# Designing a minibinder against Chloroflexus thymidine kinase

A site that mixes nonpolar side chains, charges and exposed backbone asks a binder to cover the greasy parts without leaving the polar groups short of partners. The site considered here, on thymidine kinase from Chloroflexus aurantiacus, is of that kind: its strands and loops present isoleucine, valine and tyrosine alongside lysine and glutamate. All structures and binding effects below are model predictions, and experiments might show something different.

Target sequence: MTRPSDGGRIEVICGCMYSGKTEELIRRMRQVRIARQSYRIFTPRMDTRYAEGQVASHSGSRLEAITVATMKDILAHAEDAQVVAIDELHLFDDDPAEMVRGCQWLANRGVRVIVAGLDLNYRAEPFPAMMHLLALAEQVDKLYAICVKCGAYATRSQRLIDGKPAPADAPTIVVGGLDMYEARCRTCYEPAV

Starting minibinder, 79 residues: SKRERMKELIEEMARIAGGKASEEIEKLVREFEKNPSTENARKVFRAYATFYNGGGGLSPDDEDRFKDLLIELARVIRQ

The two are predicted to dock like this:
Amino acid sequence: MTRPSDGGRIEVICGCMYSGKTEELIRRMRQVRIARQSYRIFTPRMDTRYAEGQVASHSGSRLEAITVATMKDILAHAEDAQVVAIDELHLFDDDPAEMVRGCQWLANRGVRVIVAGLDLNYRAEPFPAMMHLLALAEQVDKLYAICVKCGAYATRSQRLIDGKPAPADAPTIVVGGLDMYEARCRTCYEPAV
Amino acid sequence: SKRERMKELIEEMARIAGGKASEEIEKLVREFEKNPSTENARKVFRAYATFYNGGGGLSPDDEDRFKDLLIELARVIRQ
């Protein structure tokens, strides 16, 4: 989608858990690498699913990444990169307004900014930074998973504790394999109460 | 028939998943084979949808085929 002679831009890859956001990010970044463009990939420090210093999809695709906590750190490490990718943007330990301002700053200076992240939390509420970036982006790709209840396109991340929908005030504590997430469509999603 | 169609779909999905599916999924498939009820098919569907959503390790062509089978199974279960 990048056109020759365009300035910078913001591209957003969003969707629920299991929708394939990181795999799509990696796919784009491999094309950037083949095109020999300079790039940097950033992941949040709070993302402990995979080895530190990499982005990895659920399918195991991997690229080297820089693990940082804040937009200030992203900007410090972006240097002269032509393309900046940010995975799991919703998990960065930073003010959402600062995350948005940093993406805008990079794009306004000619950088292609590619953001991946959840648009909705497990309560089906927008993550603030992602919500704003969806409005600002030149390109938005909303990905879906398959609803485990009915097979329709899934757009919600259903949190289950002991097989039941998590309450709205549930702690972030993982309880063995009993604190689980699955993909559901709007109709099959059971709101937290 | 609905039962026969569910059997066909689940058998094909099992073939595509091969050894990539977990032992827990294979147990659910065996339970469906013993008792091919809608309830047991629903359990298999949920497990295979979770497997598919998690990447599954399938080739692109197998992934597309598996997705189509999941959608059709969901449709048949609702009949």
């Amino acid at each position: 989608m990048t056109r020759p002679s365009d300035g910078g831009r913001i591209e957003v890859i969003c969707g629920c858990m299991y929708s394939g956001k990181t795999e799509e990010l990696i796919r784009r970044m491999r094309q950037v690498r083949i095109a020999r463009q300079s790039y940097r990939i950033f992941t949040p420090r709070m993302d402990t699913r995979y080895a530190e210093g990499q982005v990895a999809s659920h399918s195991g695709s991997r690229l080297e990444a820089i693990t940082v906590a804040t937009m200030k750190d992203i900007l410090a490490h972006a240097e002269d990169a032509q393309v900046v990718a940010i995975d799991e943007l919703h998990l960065f330990d930073d003010d959402p307004a600062e995350m948005v301002r940093g993406c805008q700053w990079l794009a306004n200076r000619g950088v292609r900014v590619i953001v991946a992240g959840l648009d909705l939390n497990y309560r089906a509420e927008p993550f603030p930074a992602m919500m704003h970036l969806l409005a600002l982006a030149e390109q938005v790709d909303k990905l879906y998973a398959i609803c485990v209840k009915c097979g329709a396109y899934a757009t919600r991340s259903q949190r289950l504790i002991d097989g039941k929908p998590a309450p709205a005030d549930a702690p972030t504590i993982v309880v063995g394999g009993l604190d689980m997430y699955e993909a559901r469509c709007r109709t099959c999603y059971e709101p937290a109460v | 028939s609905k039962r026969e169609r569910m059997k066909e779909l689940i058998e094909e999905m099992a073939r595509i998943a091969g050894g990539k599916a977990s032992e827990e999924i294979e147990k659910l498939v065996r339970e469906f084979e013993k008792n091919p009820s809608t309830e047991n098919a629903r359990k298999v569907f949920r497990a295979y949808a979770t497997f598919y959503n998690g990447g599954g390790g399938l080739s692109p062509d197998d992934e597309d085929r598996f997705k189509d089978l999941l959608i059709e199974l969901a449709r048949v279960i609702r009949q």

Each mutant is made from the working design, the best one up to that point, and compared with it. Mutations are carried forward only where stated.

## Helix 3 and the cysteine-flanked loop

The starting binder meets the target mainly through helix 3. Its Phe45, Arg46 and Ala49 gather around target Val148, in a loop bordered by cysteines, while its Tyr52 and Asn53 lie against target Ile146 on the preceding strand. From helix 4, binder Lys67 also reaches Ile146, and binder Arg78 hydrogen-bonds to the backbone of target Cys150.

The helix 3 mutation F45V gives a large predicted loss. The phenylalanine ring lies across target Val148, Lys149, Cys150 and Gly151, whereas the valine mutant cannot be placed on the target with confidence. A short, branched side chain probably cannot cover the loop as a broad ring does.

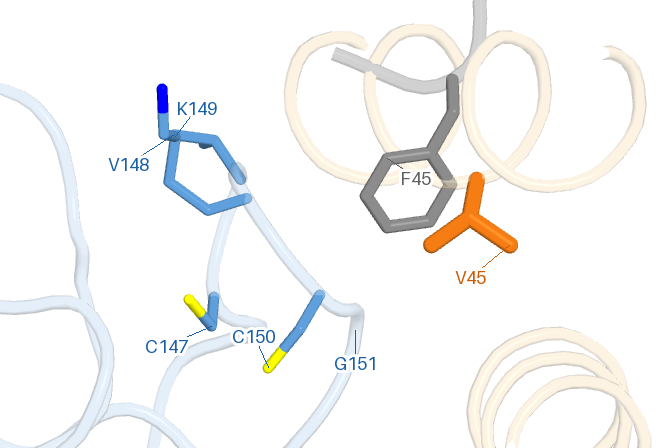
F45V beside target Cys147 through Gly151, with the old side chain in gray, the new one in orange and the target's residues in blue. Here and below, any dashes link polar atoms that lie close in one sampled model; the discussion ignores those that don't recur across predictions.

## The binder surface around the contact face

K7A, in helix 1, leaves predicted binding about where it was. Neither lysine nor alanine keeps a contact with the target, so removing this charge seems to cost little. Binder Asn53 picks up a contact with target Ala145, to no evident benefit.

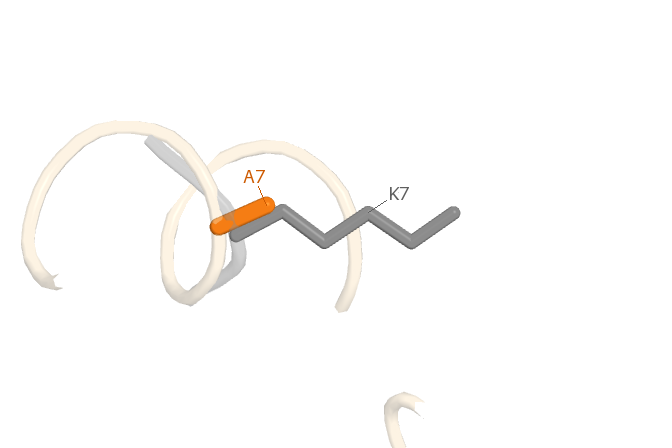
K7A on the binder, with no target residue near enough to draw.

In the loop after helix 3, G56S brings neither a predicted gain nor a loss. The added hydroxyl finds no lasting partner on the target, and the glycine has none either. Elsewhere, binder Asn53 meets target Ala145 while binder Lys67 leaves target Ile146.

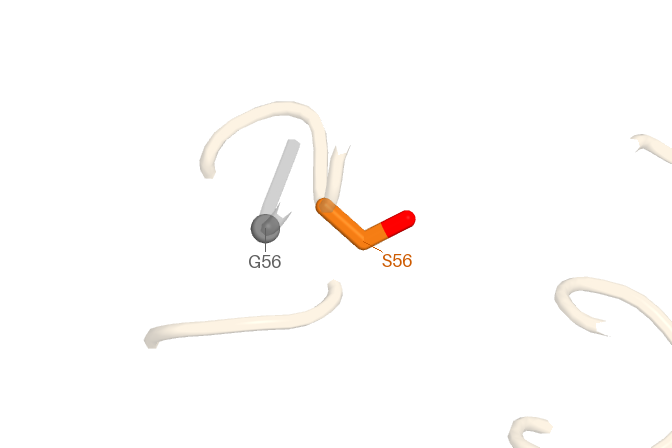
G56S, with no target residue within drawing range.

The prediction is also essentially unchanged for N40A, early in helix 3. Neither side chain engages the target. The contact between binder Lys67 and target Ile146 again disappears, which suggests that it contributes little.

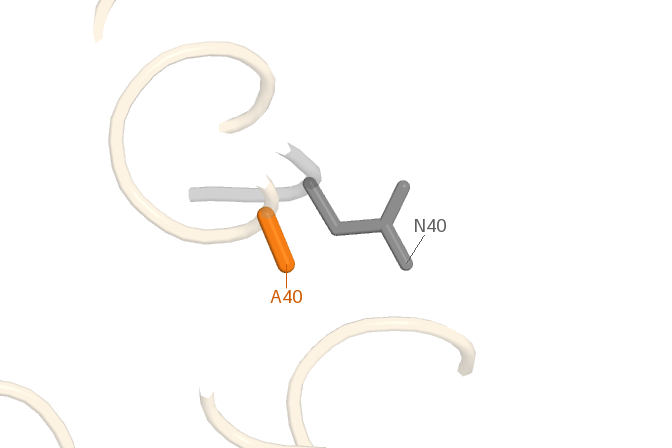
N40A, shown without target residues because none lies close.

## Polar contacts and the Val148 patch

R46L/N53I/R78W produces a large predicted loss. In the working design, Arg46 forms a salt bridge with target Glu182, Asn53 rests against target Tyr18 and hydrogen-bonds to the backbone of Ile146, and Arg78 bonds to the backbone of target Cys150. With hydrophobic residues at these positions, no reliable binding arrangement emerges. Losing the polar pairings is a plausible cause, though the blame cannot be divided among the mutations.

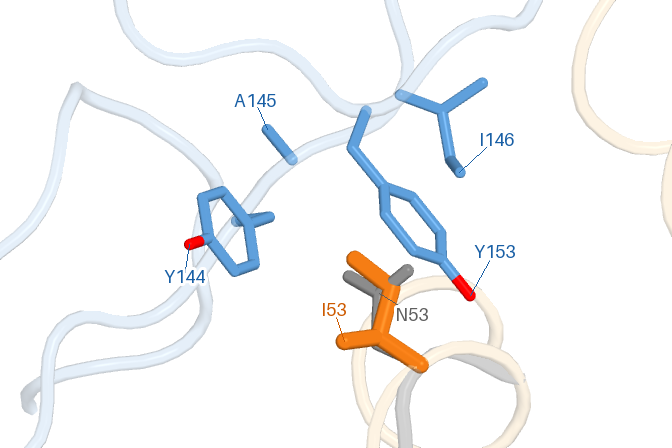
N53I near target Tyr144, Ala145, Ile146 and Tyr153, with the earlier binder overlaid on the mutant's pose.

S37T/T50I/R78K yields a predicted gain and becomes the working design. On helix 3, Thr50 only grazes target Val148, but Ile50 packs against it. On helix 4, Lys78 merely brushes target Cys150 in place of the arginine's hydrogen bond, and loop residue 37 has no stable contact in either form. Binder Arg46 also ceases to sit near the like charge of target Lys149. Better nonpolar cover for Val148 is an attractive explanation, but T50I is not tested alone.

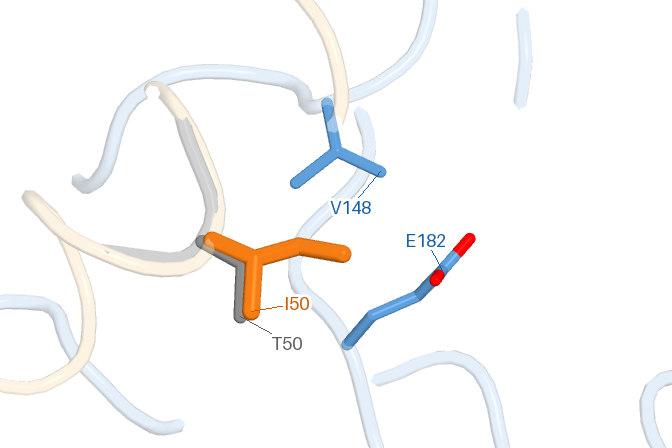
T50I with target Val148 and Glu182.

A large predicted loss follows from A49W. The methyl group of Ala49, on helix 3, sits directly against target Val148, and with tryptophan there the model finds no convincing complex. The indole probably needs far more room than this close approach allows.

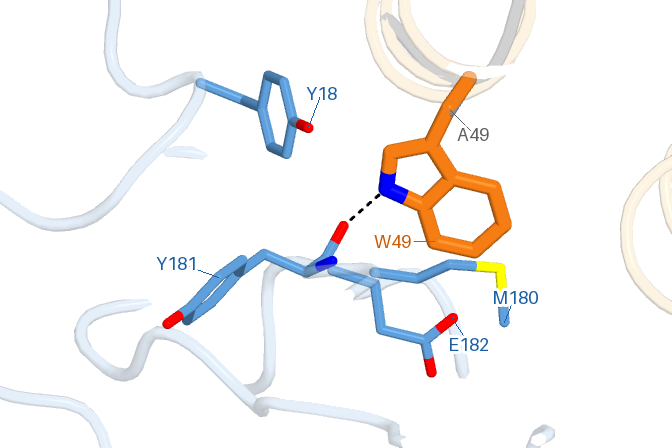
A49W near target Tyr18, Met180, Tyr181 and Glu182, with the earlier binder superposed on the new pose.

For A49V/G55Y/A74V, the predicted loss is large as well. Each mutation enlarges a small residue near the target: Ala49 against Val148, loop residue Gly55 at the edge of target His58, and helix 4 residue Ala74 just reaching target Cys150 and Gly151. Crowding is a reasonable guess, but the mutant's placement is too uncertain to show where it occurs.

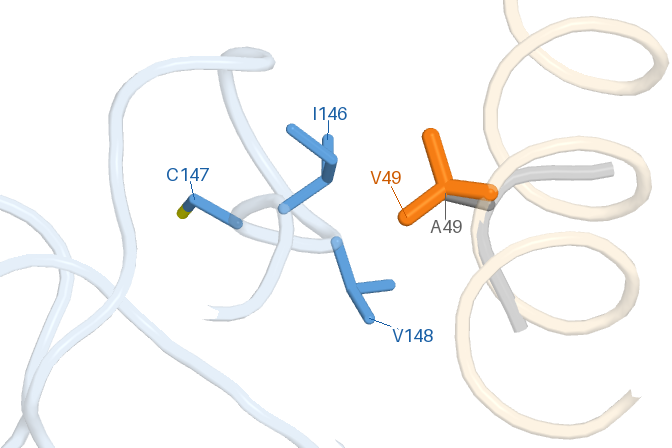
A49V within the triple mutant, with target Ile146, Cys147 and Val148.

A49V alone gives a predicted loss, though a less severe one. Val49 keeps the contact with target Val148 and adds Ile146, and binder Lys67 reaches target Tyr153. However, binder Phe45 comes off Val148 and binder Ile71 comes off Ile146. Even modest extra bulk seems to lever neighbouring side chains away, so a residue can gain contacts while the interface as a whole suffers.

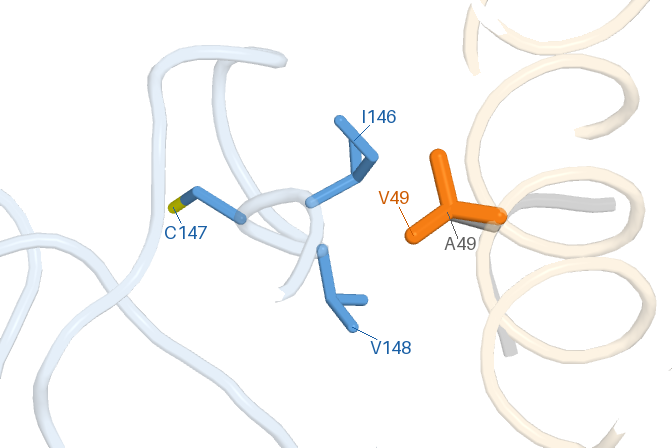
The single mutation A49V beside target Ile146, Cys147 and Val148.

## The Ile146 strand and the Tyr18 and His58 loops

L70V, on helix 4, brings a predicted gain and is carried forward. Leu70 has no persistent target contact, yet the smaller Val70 settles against target Ile146. Valine branches closer to the backbone, so its shape may suit this spot or let the helix sit a little differently. Binder Arg46 also loses its proximity to the positive target Arg184 in this model, although that pairing later returns.

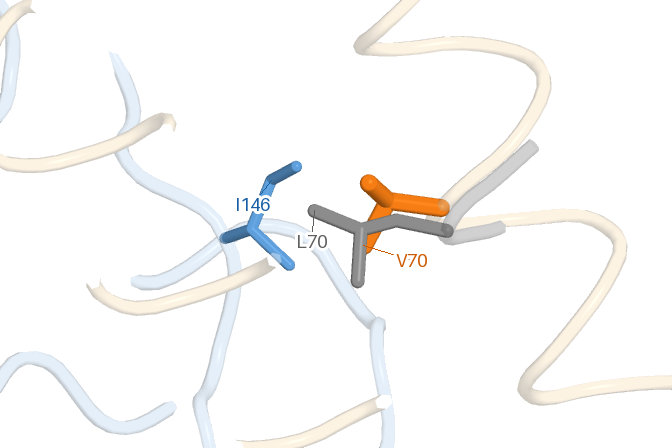
L70V next to target Ile146.

With G54R, at the end of helix 3, the result is a predicted gain, and Arg54 joins the working design. Glycine offers the target nothing here, whereas arginine lies against target Tyr18 and hydrogen-bonds to the backbone of target Tyr181. Its long stem and hydrogen-donating tip appear well matched to an aromatic ring with exposed backbone nearby. Replacing glycine may also steady the helix.

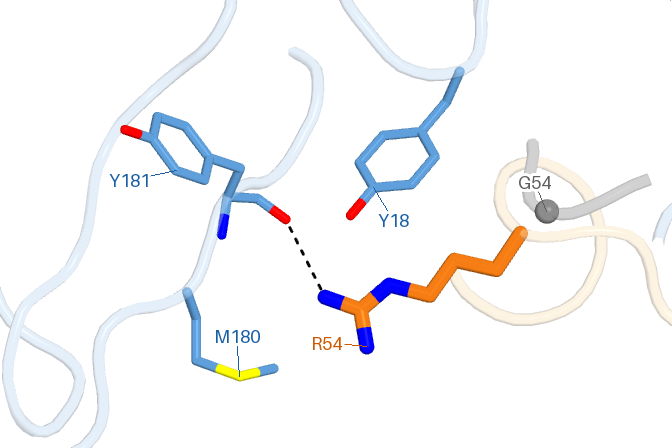
G54R with target Tyr18, Met180 and Tyr181.

Next door in the binder loop, G55S makes no appreciable difference to the prediction. The glycine's faint touch on target His58 is gone with serine, and was apparently worth little.

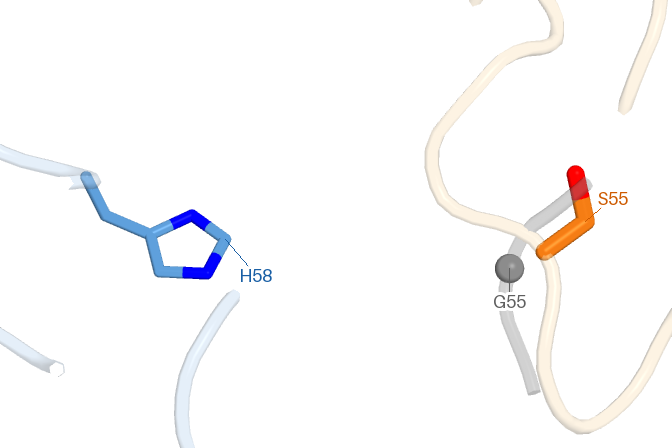
G55S near target His58.

F45M/N53V/G55L leads to a large predicted loss. It removes the ring covering target Val148 through Gly151 and the amide that pairs with the backbone of target Ile146, and it adds bulk near target His58. No dependable pose remains. The result agrees with the earlier losses involving binder positions 45 and 53, without isolating either.

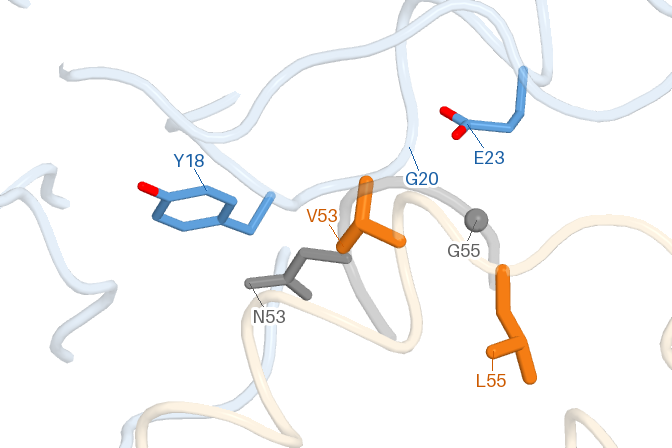
N53V and G55L near target Tyr18, Gly20 and Glu23, with the earlier binder laid over the new pose.

R46Y/N53F/R54M likewise ends in a large predicted loss. The original helix 3 residues supply the salt bridge to target Glu182 and hydrogen bonds to the backbone at target Ile146 and Tyr181. Their replacements are poorly equipped to reproduce these, and the model cannot settle on how the mutant binds. Added hydrophobic surface seems a poor substitute for directional pairing.

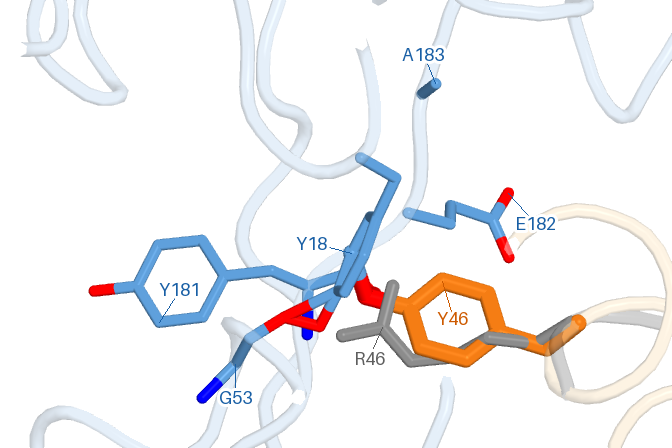
R46Y near target Tyr18, Tyr181, Glu182 and Ala183, with the earlier binder aligned to the mutant's pose.

On its own, G55Y comes out as a predicted loss. Despite its size, tyrosine only skims target His58, as glycine does. Binder Arg54 and Gly56 gain backbone hydrogen bonds to His58, so the contacts do not explain the result. The loop may simply accommodate glycine or serine more easily than a large ring.

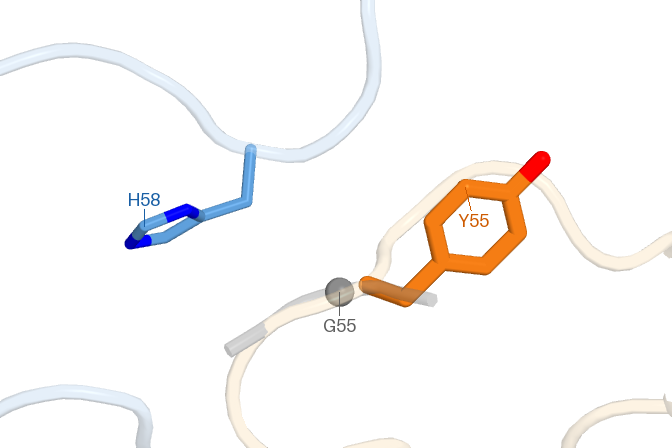
G55Y beside target His58.

## Helices 3 and 4 and the charged rim

A47G/E63N/R75K is predicted to be roughly neutral. Position 47 on helix 3 and positions 63 and 75 on helix 4 lack stable target contacts both before and after. A salt bridge appears between binder Arg54 and target Asp179, but gives the mutant no clear advantage.

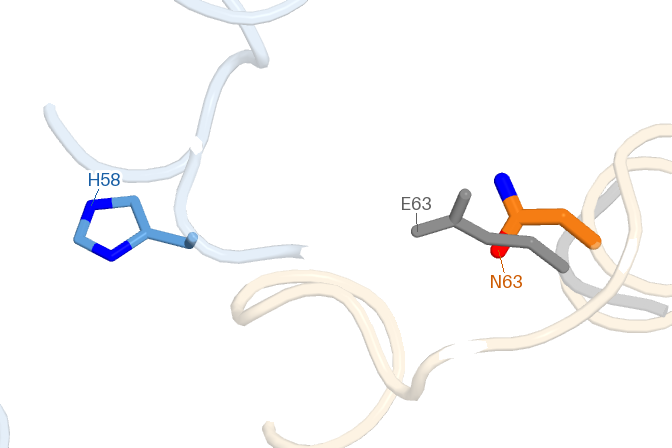
E63N with target His58.

R46V/N53Y/E63S causes a large predicted loss. Valine cannot replace the charge that Arg46 offers target Glu182, and tyrosine is probably too long to reproduce the bond from Asn53 to the backbone of target Ile146. Binder Glu63 has no regular contact to lose. The mutant's position on the target is unresolved, as in every combination that replaces Asn53.

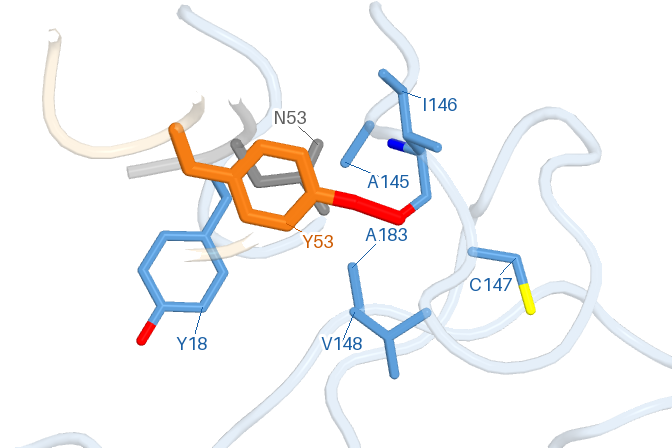
N53Y among target Tyr18, Ala145 through Val148, and Ala183.

## The backbone at Lys149

M13L/N35D/R42H gives a slight predicted gain, and all three mutations are kept. Residue 13 in helix 1 and residue 35 in a loop do not engage the target in either form. On helix 3, Arg42 has no steady partner, while His42 hydrogen-bonds to the backbone of target Lys149. That bond may account for the small advance, although effects of the other mutations on the fold cannot be excluded.

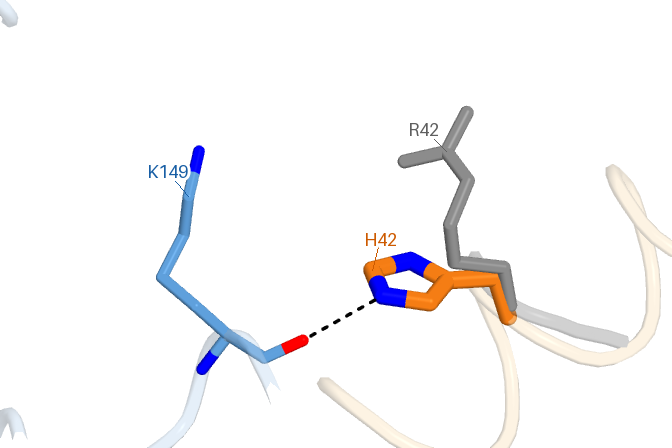
R42H next to target Lys149.

G19P/H42F/R75K leaves predicted binding much the same. Phe42 trades the histidine's hydrogen bond for packing against target Lys149, while loop residue 19 and helix 4 residue 75 stay out of contact. Binder Arg46 gains a contact with target Val148, and binder Glu63 comes near the like charge of target Glu23. These changes may offset one another, or position 42 may accept either kind of contact.

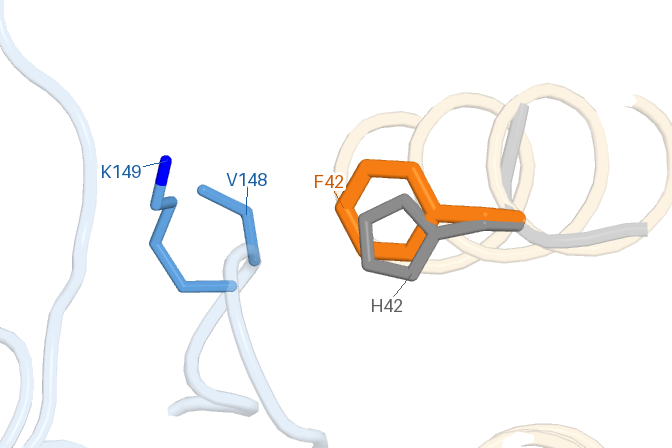
H42F with target Val148 and Lys149.

## The whole interface

The best design overall carries M13L/N35D/S37T/R42H/T50I/G54R/L70V/R78K. It shows a large predicted gain over the start, and its interface is modelled with confidence.

Final sequence: SKRERMKELIEELARIAGGKASEEIEKLVREFEKDPTTENAHKVFRAYAIFYNRGGGLSPDDEDRFKDLVIELARVIKQ

In this model, binder Lys78 both touches target Cys150 and hydrogen-bonds to its backbone. Binder Arg54 still rests on target Tyr18, but its bond to Tyr181 is absent, so that bond is the less certain part of its role.

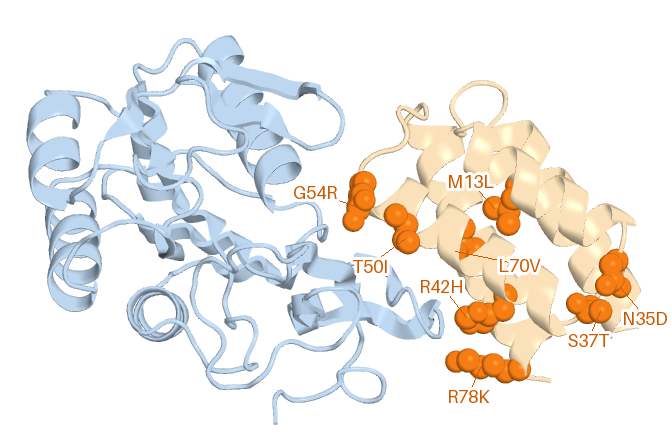
The final complex, with the target in pale blue, the binder in pale orange and the side chains that differ from the start as orange spheres.

The predictions favor closely fitted nonpolar cover for target Ile146 and Val148. On the binder, that means a broad ring at Phe45, a small alanine at 49, Ile50 against Val148, and Tyr52 and Val70 against Ile146.

Around this patch they favor polar partners: binder Asn53 for the backbone of target Ile146, and binder Arg46 for target Glu182, although both are only ever replaced in combinations. Arginine at 54 suits target Tyr18. More tentatively, histidine or phenylalanine at 42 suits target Lys149, and lysine or arginine at 78 suits the backbone of target Cys150.

The predictions argue against shrinking Phe45, enlarging Ala49, placing a bulky ring at 55, or exchanging the polar anchors together for hydrophobic residues. Mutations that neither make nor break a target contact generally offer little.